The target here is a DUF427 domain-containing protein from Aurantimonadaceae, and the shown sequence may be one domain of it: MTYASPAETRERITIEPSDRPVVVTFHDAVIASTKNSQILNEKGRDPVVYVPMGDVEMAFLEKTPKTTTCPFKGEASYWSISAEGAGAQDAIWAYESPREGVEAIAGHMAFDPRYFRVVVG

The binder is a nanobody, a single antibody domain that grips with three variable loops, CDR1 to CDR3. It starts as: DVQLVESGGGLVQAGGSLRLSCAASGFTFSDYDMYWGRQAPGKGREWVSGIMWDGDFRAYASSVKGRFTISRDNAKNTLYLQMNNLKPEDTALYYCVKPREADDWDEMTFDENDYWGQGTQVTVSS

In silico complex, binder last:
Amino acid sequence: MTYASPAETRERITIEPSDRPVVVTFHDAVIASTKNSQILNEKGRDPVVYVPMGDVEMAFLEKTPKTTTCPFKGEASYWSISAEGAGAQDAIWAYESPREGVEAIAGHMAFDPRYFRVVVG
Amino acid sequence: DVQLVESGGGLVQAGGSLRLSCAASGFTFSDYDMYWGRQAPGKGREWVSGIMWDGDFRAYASSVKGRFTISRDNAKNTLYLQMNNLKPEDTALYYCVKPREADDWDEMTFDENDYWGQGTQVTVSS
Repeated sequence: MTYASPAETRERITIEPSDRPVVVTFHDAVIASTKNSQILNEKGRDPVVYVPMGDVEMAFLEKTPKTTTCPFKGEASYWSISAEGAGAQDAIWAYESPREGVEAIAGHMAFDPRYFRVVVG
Repeated sequence: DVQLVESGGGLVQAGGSLRLSCAASGFTFSDYDMYWGRQAPGKGREWVSGIMWDGDFRAYASSVKGRFTISRDNAKNTLYLQMNNLKPEDTALYYCVKPREADDWDEMTFDENDYWGQGTQVTVSS
């Protein structure tokens, strides 16, 4: 597998801390709430909000065997959420050991917008 | 509807070359990273190569690096794989692969739920 150099990563990705309120909901349930997010910007892509795991209701989540690999960010791990009447498989991810250049998202999770509403105040 | 139509496969002697093409339609091709995958007889699907939506980053499996070159022409909605110095172990059905969402690009590996073409057979004789 070819991986990006730190220089290639810096050409395409920036990460900025944010103190703006972020609320993540799933079928009207608040799954995460924080004022301490990391905003990942990538060339040609919409920004992705990364929420500290300590601000996520982890009791509703189940880690799954799914992994994927990004040449810039490293290996992503996945979680599902399920509750009576609703669920989303592999709909939350994290880079538990992010590569050089994206260290700021260590310990943070992102939420698939197909299943989650992510509101930034 | 997403359509991915691979072509350019065939029978070739070891050391030879082939150029695969994938005609894409049903989506905005230039928004998506694209991949080549393959499946040899009796084996699972293997990721081969990927290229970013703008063509500015390319990735290869270790088994093909230095021999295969991925490229794209966004004006023609076409993905390419130039395969040089082919070996018998390159024998496989080769698939063009589109990720389900444009925002999922940051995973240069493929997922079983991505869109796959019908495949084009490459057979390398010893």

Residues are numbered sequentially along each chain. Both the structures and the shifts in binding come from a computational model, not from measurements, and whether any of these designs really binds is unknown.

In the starting pose, acidic binder residues face a basic patch on the target: D33 in CDR1 pairs with R45, while D54 and D56 in CDR2 pair with K43, D54 also reaching R12. Beside them, CDR2's F57 lies against the target's A4, E8, P71 and F72. The framework residues W47, Y60 and S62 hold the target's first two residues, M1 and T2. CDR3 runs along the strand from T67 to K73, with D106 pairing with K73. Each variant below is compared with the parent sequence, meaning the best design so far.

Q: What does E101→D do, shortening an acidic side chain in CDR3?

A: The calculation sees essentially no change, so the parent sequence stays as it is. E101 only grazes the target's R114, whereas D101 forms a salt bridge with it. Opposite charges attract, but this pairing probably sits too far out on the edge to matter much.

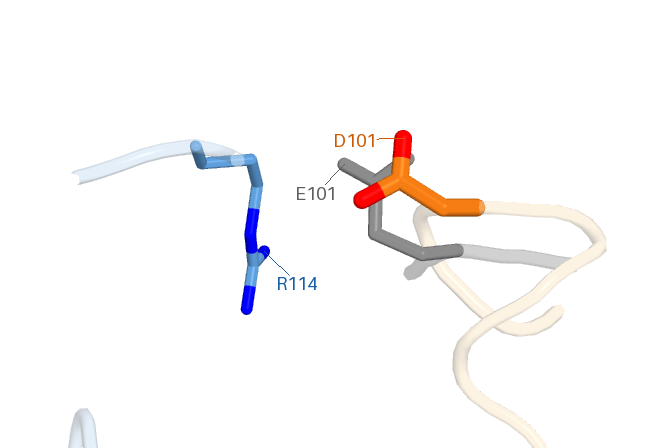
Close-up of E101→D, with the old side chain in gray, the new one in orange and the target's R114 in blue. These views use one predicted model apiece and draw its polar contacts as dashes; the discussion ignores those that don't recur across predictions.

Q: What happens with M52→I in CDR2 and T109→Y in CDR3, made together?

A: This variant comes out behind in the prediction and is dropped. M52 packs on the target's R12 and F72; I52 keeps only R12. T109 rests on T69, while Y109 moves to T68. The binder's S62 also loses its hydrogen bond to the backbone of M1. The lost contacts fit the result, though the two substitutions can't be separated.

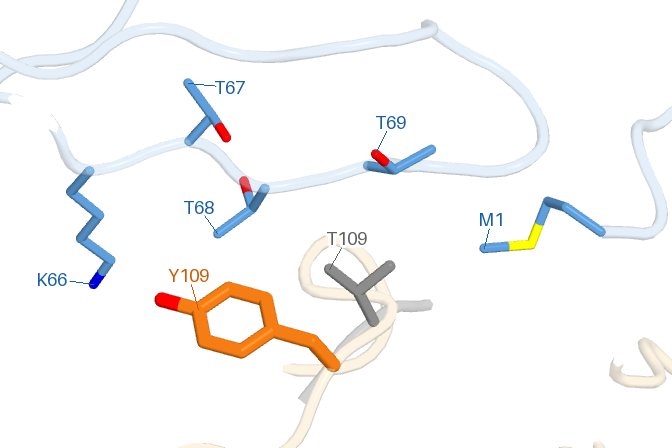
Close-up of T109→Y, with the target's M1, K66, T67, T68 and T69 drawn.

Q: How does R100→Y fare, putting an aromatic ring in place of a positive charge in CDR3?

A: It is disfavored by the calculation, and R100 stays. Neither side chain touches the target steadily, but the whole pose shifts. The binder's E107 gains contacts with M1 and T2, while W47 lets go of M1 and Y60 loses its hydrogen bonds to T2. Why the ring would cause this is not clear from the contacts.

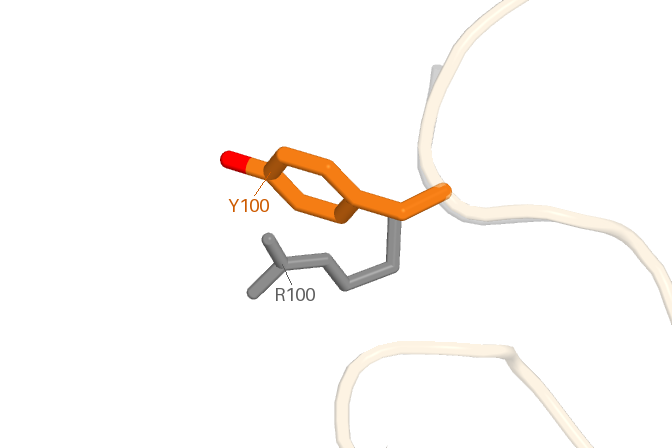
Close-up of R100→Y, with the old binder laid onto the new pose and no target residue close enough to be drawn.

Q: What if three CDR3 residues change at once, R100→N, A102→G and E107→T?

A: The modelled interaction gets much stronger, and all three substitutions join the parent sequence. On paper there are losses: residue 102 gives up its backbone hydrogen bond to the target's R45, T107 keeps E107's packing on T68 but not its hydrogen bonds to T68 and Y78, and S62 loses the backbone of M1. In return, the binder's D103 forms a salt bridge with K66, and D104 packs on W93 and hydrogen-bonds to Y95. The new charge pairing may help, but no single substitution can claim the gain.

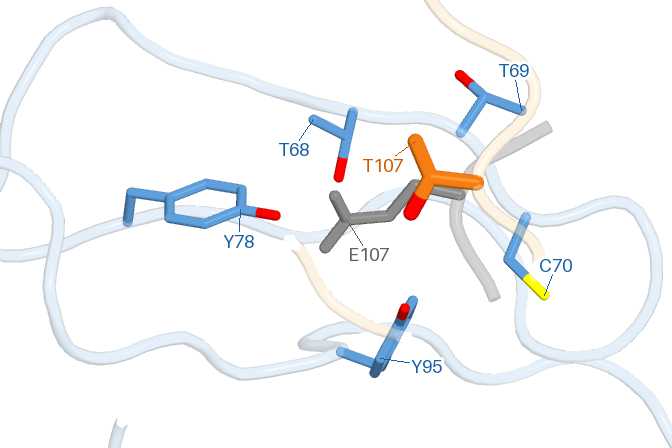
Close-up of E107→T, with the target's T68, T69, C70, Y78 and Y95 drawn.

Q: And D31→R in CDR1, F57→I in CDR2 and T109→F in CDR3, as a set?

A: This set is predicted to diminish binding severely, and none of it is kept. In the parent sequence, D31 makes a backbone hydrogen bond to the target's R45, F57 packs on Y3, A4, E8, P71 and F72, and T109 packs on T68 and hydrogen-bonds to the backbone of T69. With the changes, the model can't place the binder reliably, so there are no new contacts to read and no way to share out the blame.

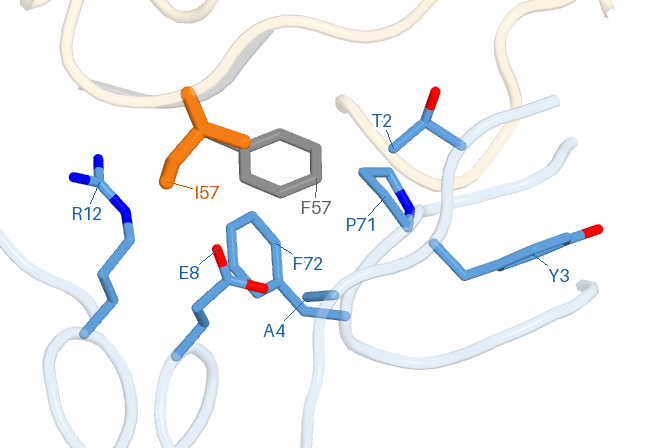
Close-up of F57→I, with the variant laid onto the earlier design's pose and the target's T2, Y3, A4, E8, R12, P71 and F72 drawn.

Q: What does D106→K do, reversing a charge in the middle of CDR3?

A: The variant comes out behind in the prediction, so D106 remains. D106 pairs with the target's K73 and packs on E42, C70 and F72, although E42 is an acid like itself. K106 packs on T68 and hydrogen-bonds to Y78 instead. Losing the attraction to K73 is a likely cost in this loop, and small gains by A59 on T2 and S62 on M1 don't make up for it.

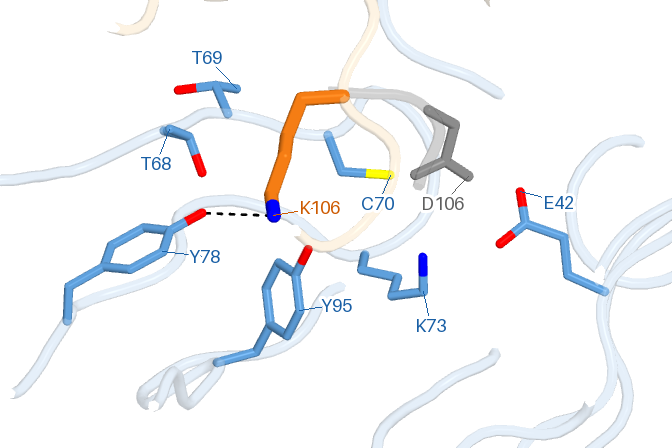
Close-up of D106→K, with the target's E42, T68, T69, C70, K73, Y78 and Y95 drawn.

Q: Does D106→K behave differently alongside R58→T in CDR2?

A: The calculation again disfavors it, and neither substitution is carried forward. Arginine or threonine, residue 58 merely skims the target's T2. K106 gives up the pairing with K73 and now only brushes R45, another positive residue that offers it no attraction.

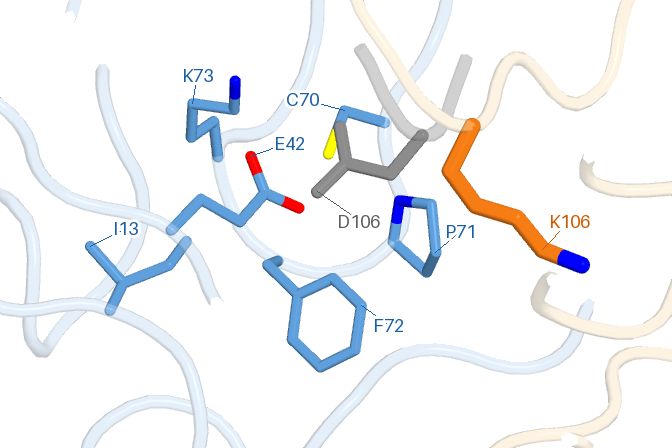
Close-up of D106→K made with R58→T, with the target's I13, E42, C70, P71, F72 and K73 drawn.

Q: What about D106→K paired with E101→D?

A: Binding is predicted to weaken here too, and the parent sequence stands. D101 finds no steady partner this time, and K106 packs on the target's T68. S62 regains the backbone of M1 and M108 reaches Y3, but the contacts to K73, E42, C70 and F72 are gone from position 106.

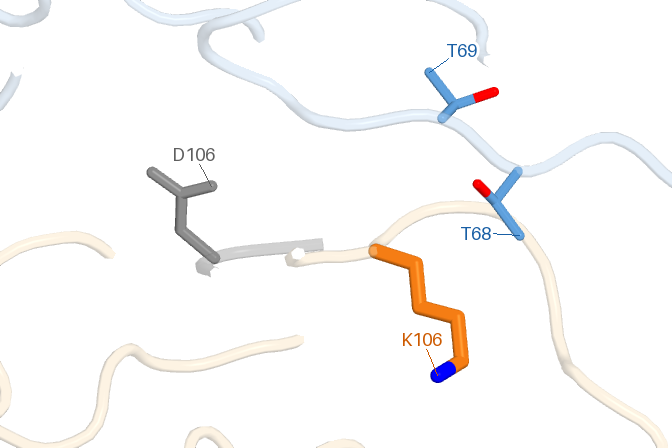
Close-up of D106→K made with E101→D, with the old binder laid onto the new pose and the target's T68 and T69 drawn.

Q: How do F57→V in CDR2 and W105→E in CDR3 do together?

A: The modelled interaction gets far weaker, and both are rejected. F57's broad packing on Y3, A4, E8, P71 and F72 shrinks to a contact between V57 and the target's R12. E105 still packs on R45, as W105 does, and adds a backbone hydrogen bond to it. Y60 loses its hold on T2. The smaller side chain at 57 probably fills the greasy site poorly, though E105 may share the blame.

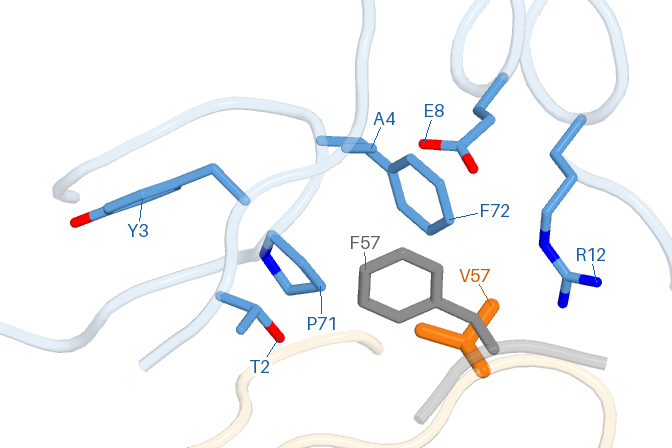
Close-up of F57→V, with the target's T2, Y3, A4, E8, R12, P71 and F72 drawn.

Q: What if D106→K comes with W105→F, a smaller aromatic next door?

A: This pair comes out ahead in the prediction, and both substitutions enter the parent sequence. F105 packs on the target's P71 instead of R45, and K106 only grazes T68 and T69. D103 trades its salt bridge with K66 for a backbone hydrogen bond to R45, D104 stops packing on W93 and Y95, and A59 and S62 pick up T2 and the backbone of M1. Since K106 does poorly beside W105, the smaller ring may be what lets the loop accept it; W105→F alone is untested.

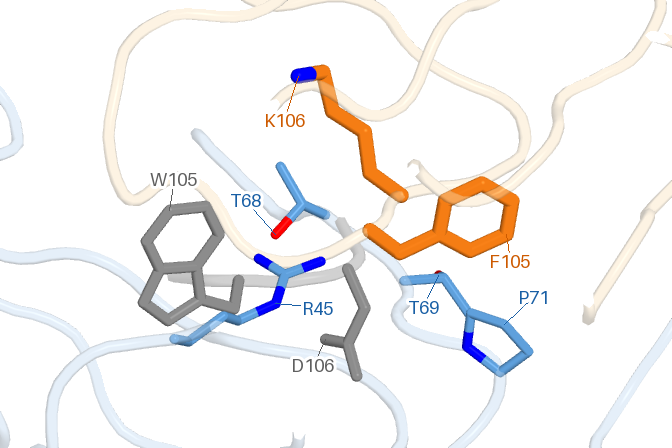
Close-up of D106→K and W105→F, with the old binder laid onto the new pose and the target's R45, T68, T69 and P71 drawn.

Q: What do N100→D, F105→W and M108→G do together in CDR3?

A: They are strongly disfavored by the calculation, and the parent sequence is unchanged. D100 forms a salt bridge with the target's R114, which N100 only grazes, and W105 packs on C70 as well as P71. G108 loses M108's packing on M1. Two of the three changes add contacts, so the contacts don't explain so large a drop.

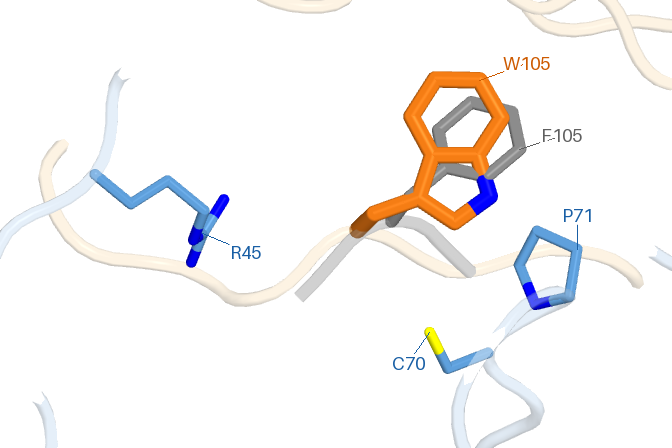
Close-up of F105→W, with the target's R45, C70 and P71 drawn.

Q: And M108→G by itself?

A: It is predicted to boost binding, and G108 is carried forward. The only listed change is a loss, since M108 packs on the target's M1 and G108 barely reaches it. The contacts don't show where the gain comes from; a glycine may simply let the loop settle more easily. The result also suggests that the previous drop stems from N100→D, F105→W or both.

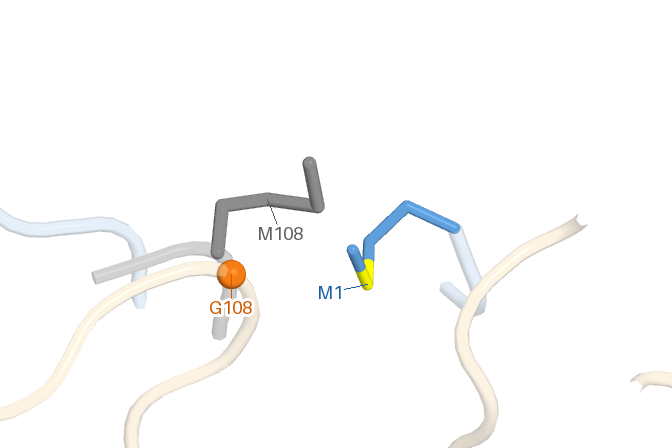
Close-up of M108→G, with the target's M1 drawn.

Q: What does F57→G do, removing the whole side chain in CDR2?

A: The prediction falls far behind, and F57 stays. Its ring packs on the target's A4, E8, P71 and F72; without it, the model no longer finds a placement it trusts. With nothing else altered, the loss belongs to this position, most likely because a large hydrophobic contact disappears.

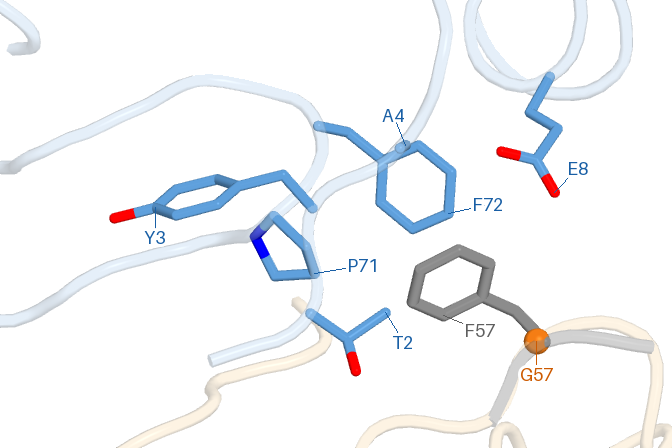
Close-up of F57→G, with the variant laid onto the earlier design's pose and the target's T2, Y3, A4, E8, P71 and F72 drawn.

Q: Can bulk help, with A59→L in CDR2 and K106→T and G108→L in CDR3?

A: The modelled interaction becomes much weaker, and all three are dropped. Yet packing increases: L59 adds the target's P71 to T2, T106 packs on C70, P71 and F72, and L108 covers M1, Y3, T69 and P71. Meanwhile S62 loses the backbone of M1, and D103 loses its backbone hydrogen bond to R45. Perhaps the added bulk strains the fit, but the trio can't be untangled.

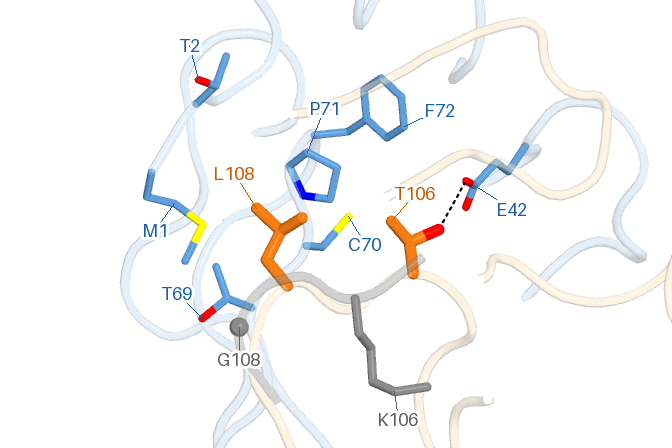
Close-up of G108→L and K106→T, with the target's M1, T2, E42, T69, C70, P71 and F72 drawn.

Q: What about R58→T in CDR2 with F105→W and T107→G in CDR3?

A: This variant is heavily disfavored by the calculation, and the parent sequence holds. Residue 58 still just skims the target's T2, and W105 adds C70 to P71. G107 keeps the backbone hydrogen bond with T69 but loses T107's packing on M1 and P71. D103 now sits near D112, a like charge that probably repels it, and D104 no longer packs on K73.

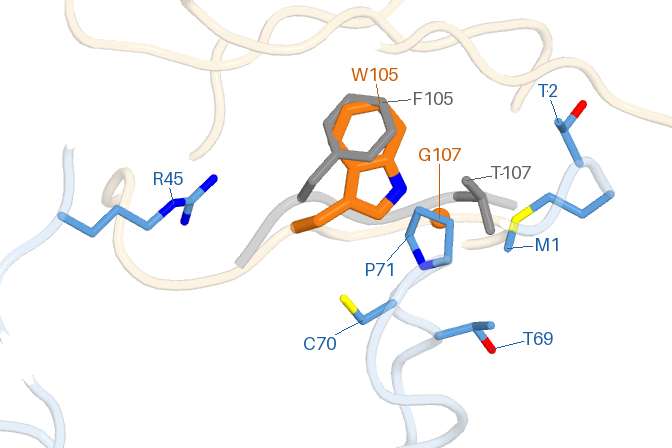
Close-up of F105→W and T107→G, with the target's M1, T2, R45, T69, C70 and P71 drawn.

The best design overall is therefore the one carrying R100→N, A102→G, W105→F, D106→K, E107→T and M108→G, predicted to bind far better than the start: DVQLVESGGGLVQAGGSLRLSCAASGFTFSDYDMYWGRQAPGKGREWVSGIMWDGDFRAYASSVKGRFTISRDNAKNTLYLQMNNLKPEDTALYYCVKPNEGDDFKTGTFDENDYWGQGTQVTVSS

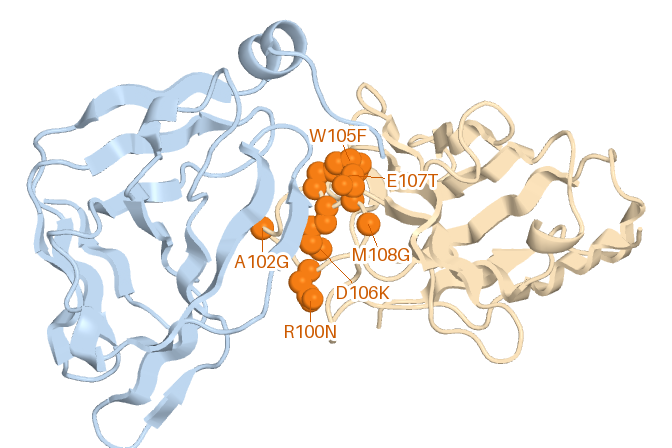
The whole final complex, with the target in pale blue, the binder in pale orange and the side chains that differ from the start as orange spheres.

What does this target want from a binder? The predictions favor acids facing its basic patch: D33 toward R45, and D54 and D56 toward K43 and R12. These three are never varied, so their value is inferred from contacts alone. In CDR3, D104 ends up pairing with K73, the role D106 has at the start, and D111 pairs with K66.

Position 57 wants a large aromatic ring against A4, E8, P71 and F72. Glycine alone is strongly disfavored there, and isoleucine and valine fail in combinations. W47, Y60 and S62 are worth keeping for their hold on M1 and T2.

The middle of CDR3 is about fit more than contact. Phenylalanine at 105 suits lysine at 106, while that lysine is disfavored beside tryptophan. Glycine at 108 is favored, and leucine there appears only in a losing set. Threonine at 107 arrives in a winning set and still packs on M1 and P71. Tyrosine at 100 is best avoided; asparagine is the choice carried forward.

Some questions stay open. Bulky rings at 109, leucine at 59 and arginine at 31 appear only in losing combinations, so they are cautions, not verdicts. The broader lesson is that added contacts, even salt bridges with R114 at the edge, don't guarantee a better prediction.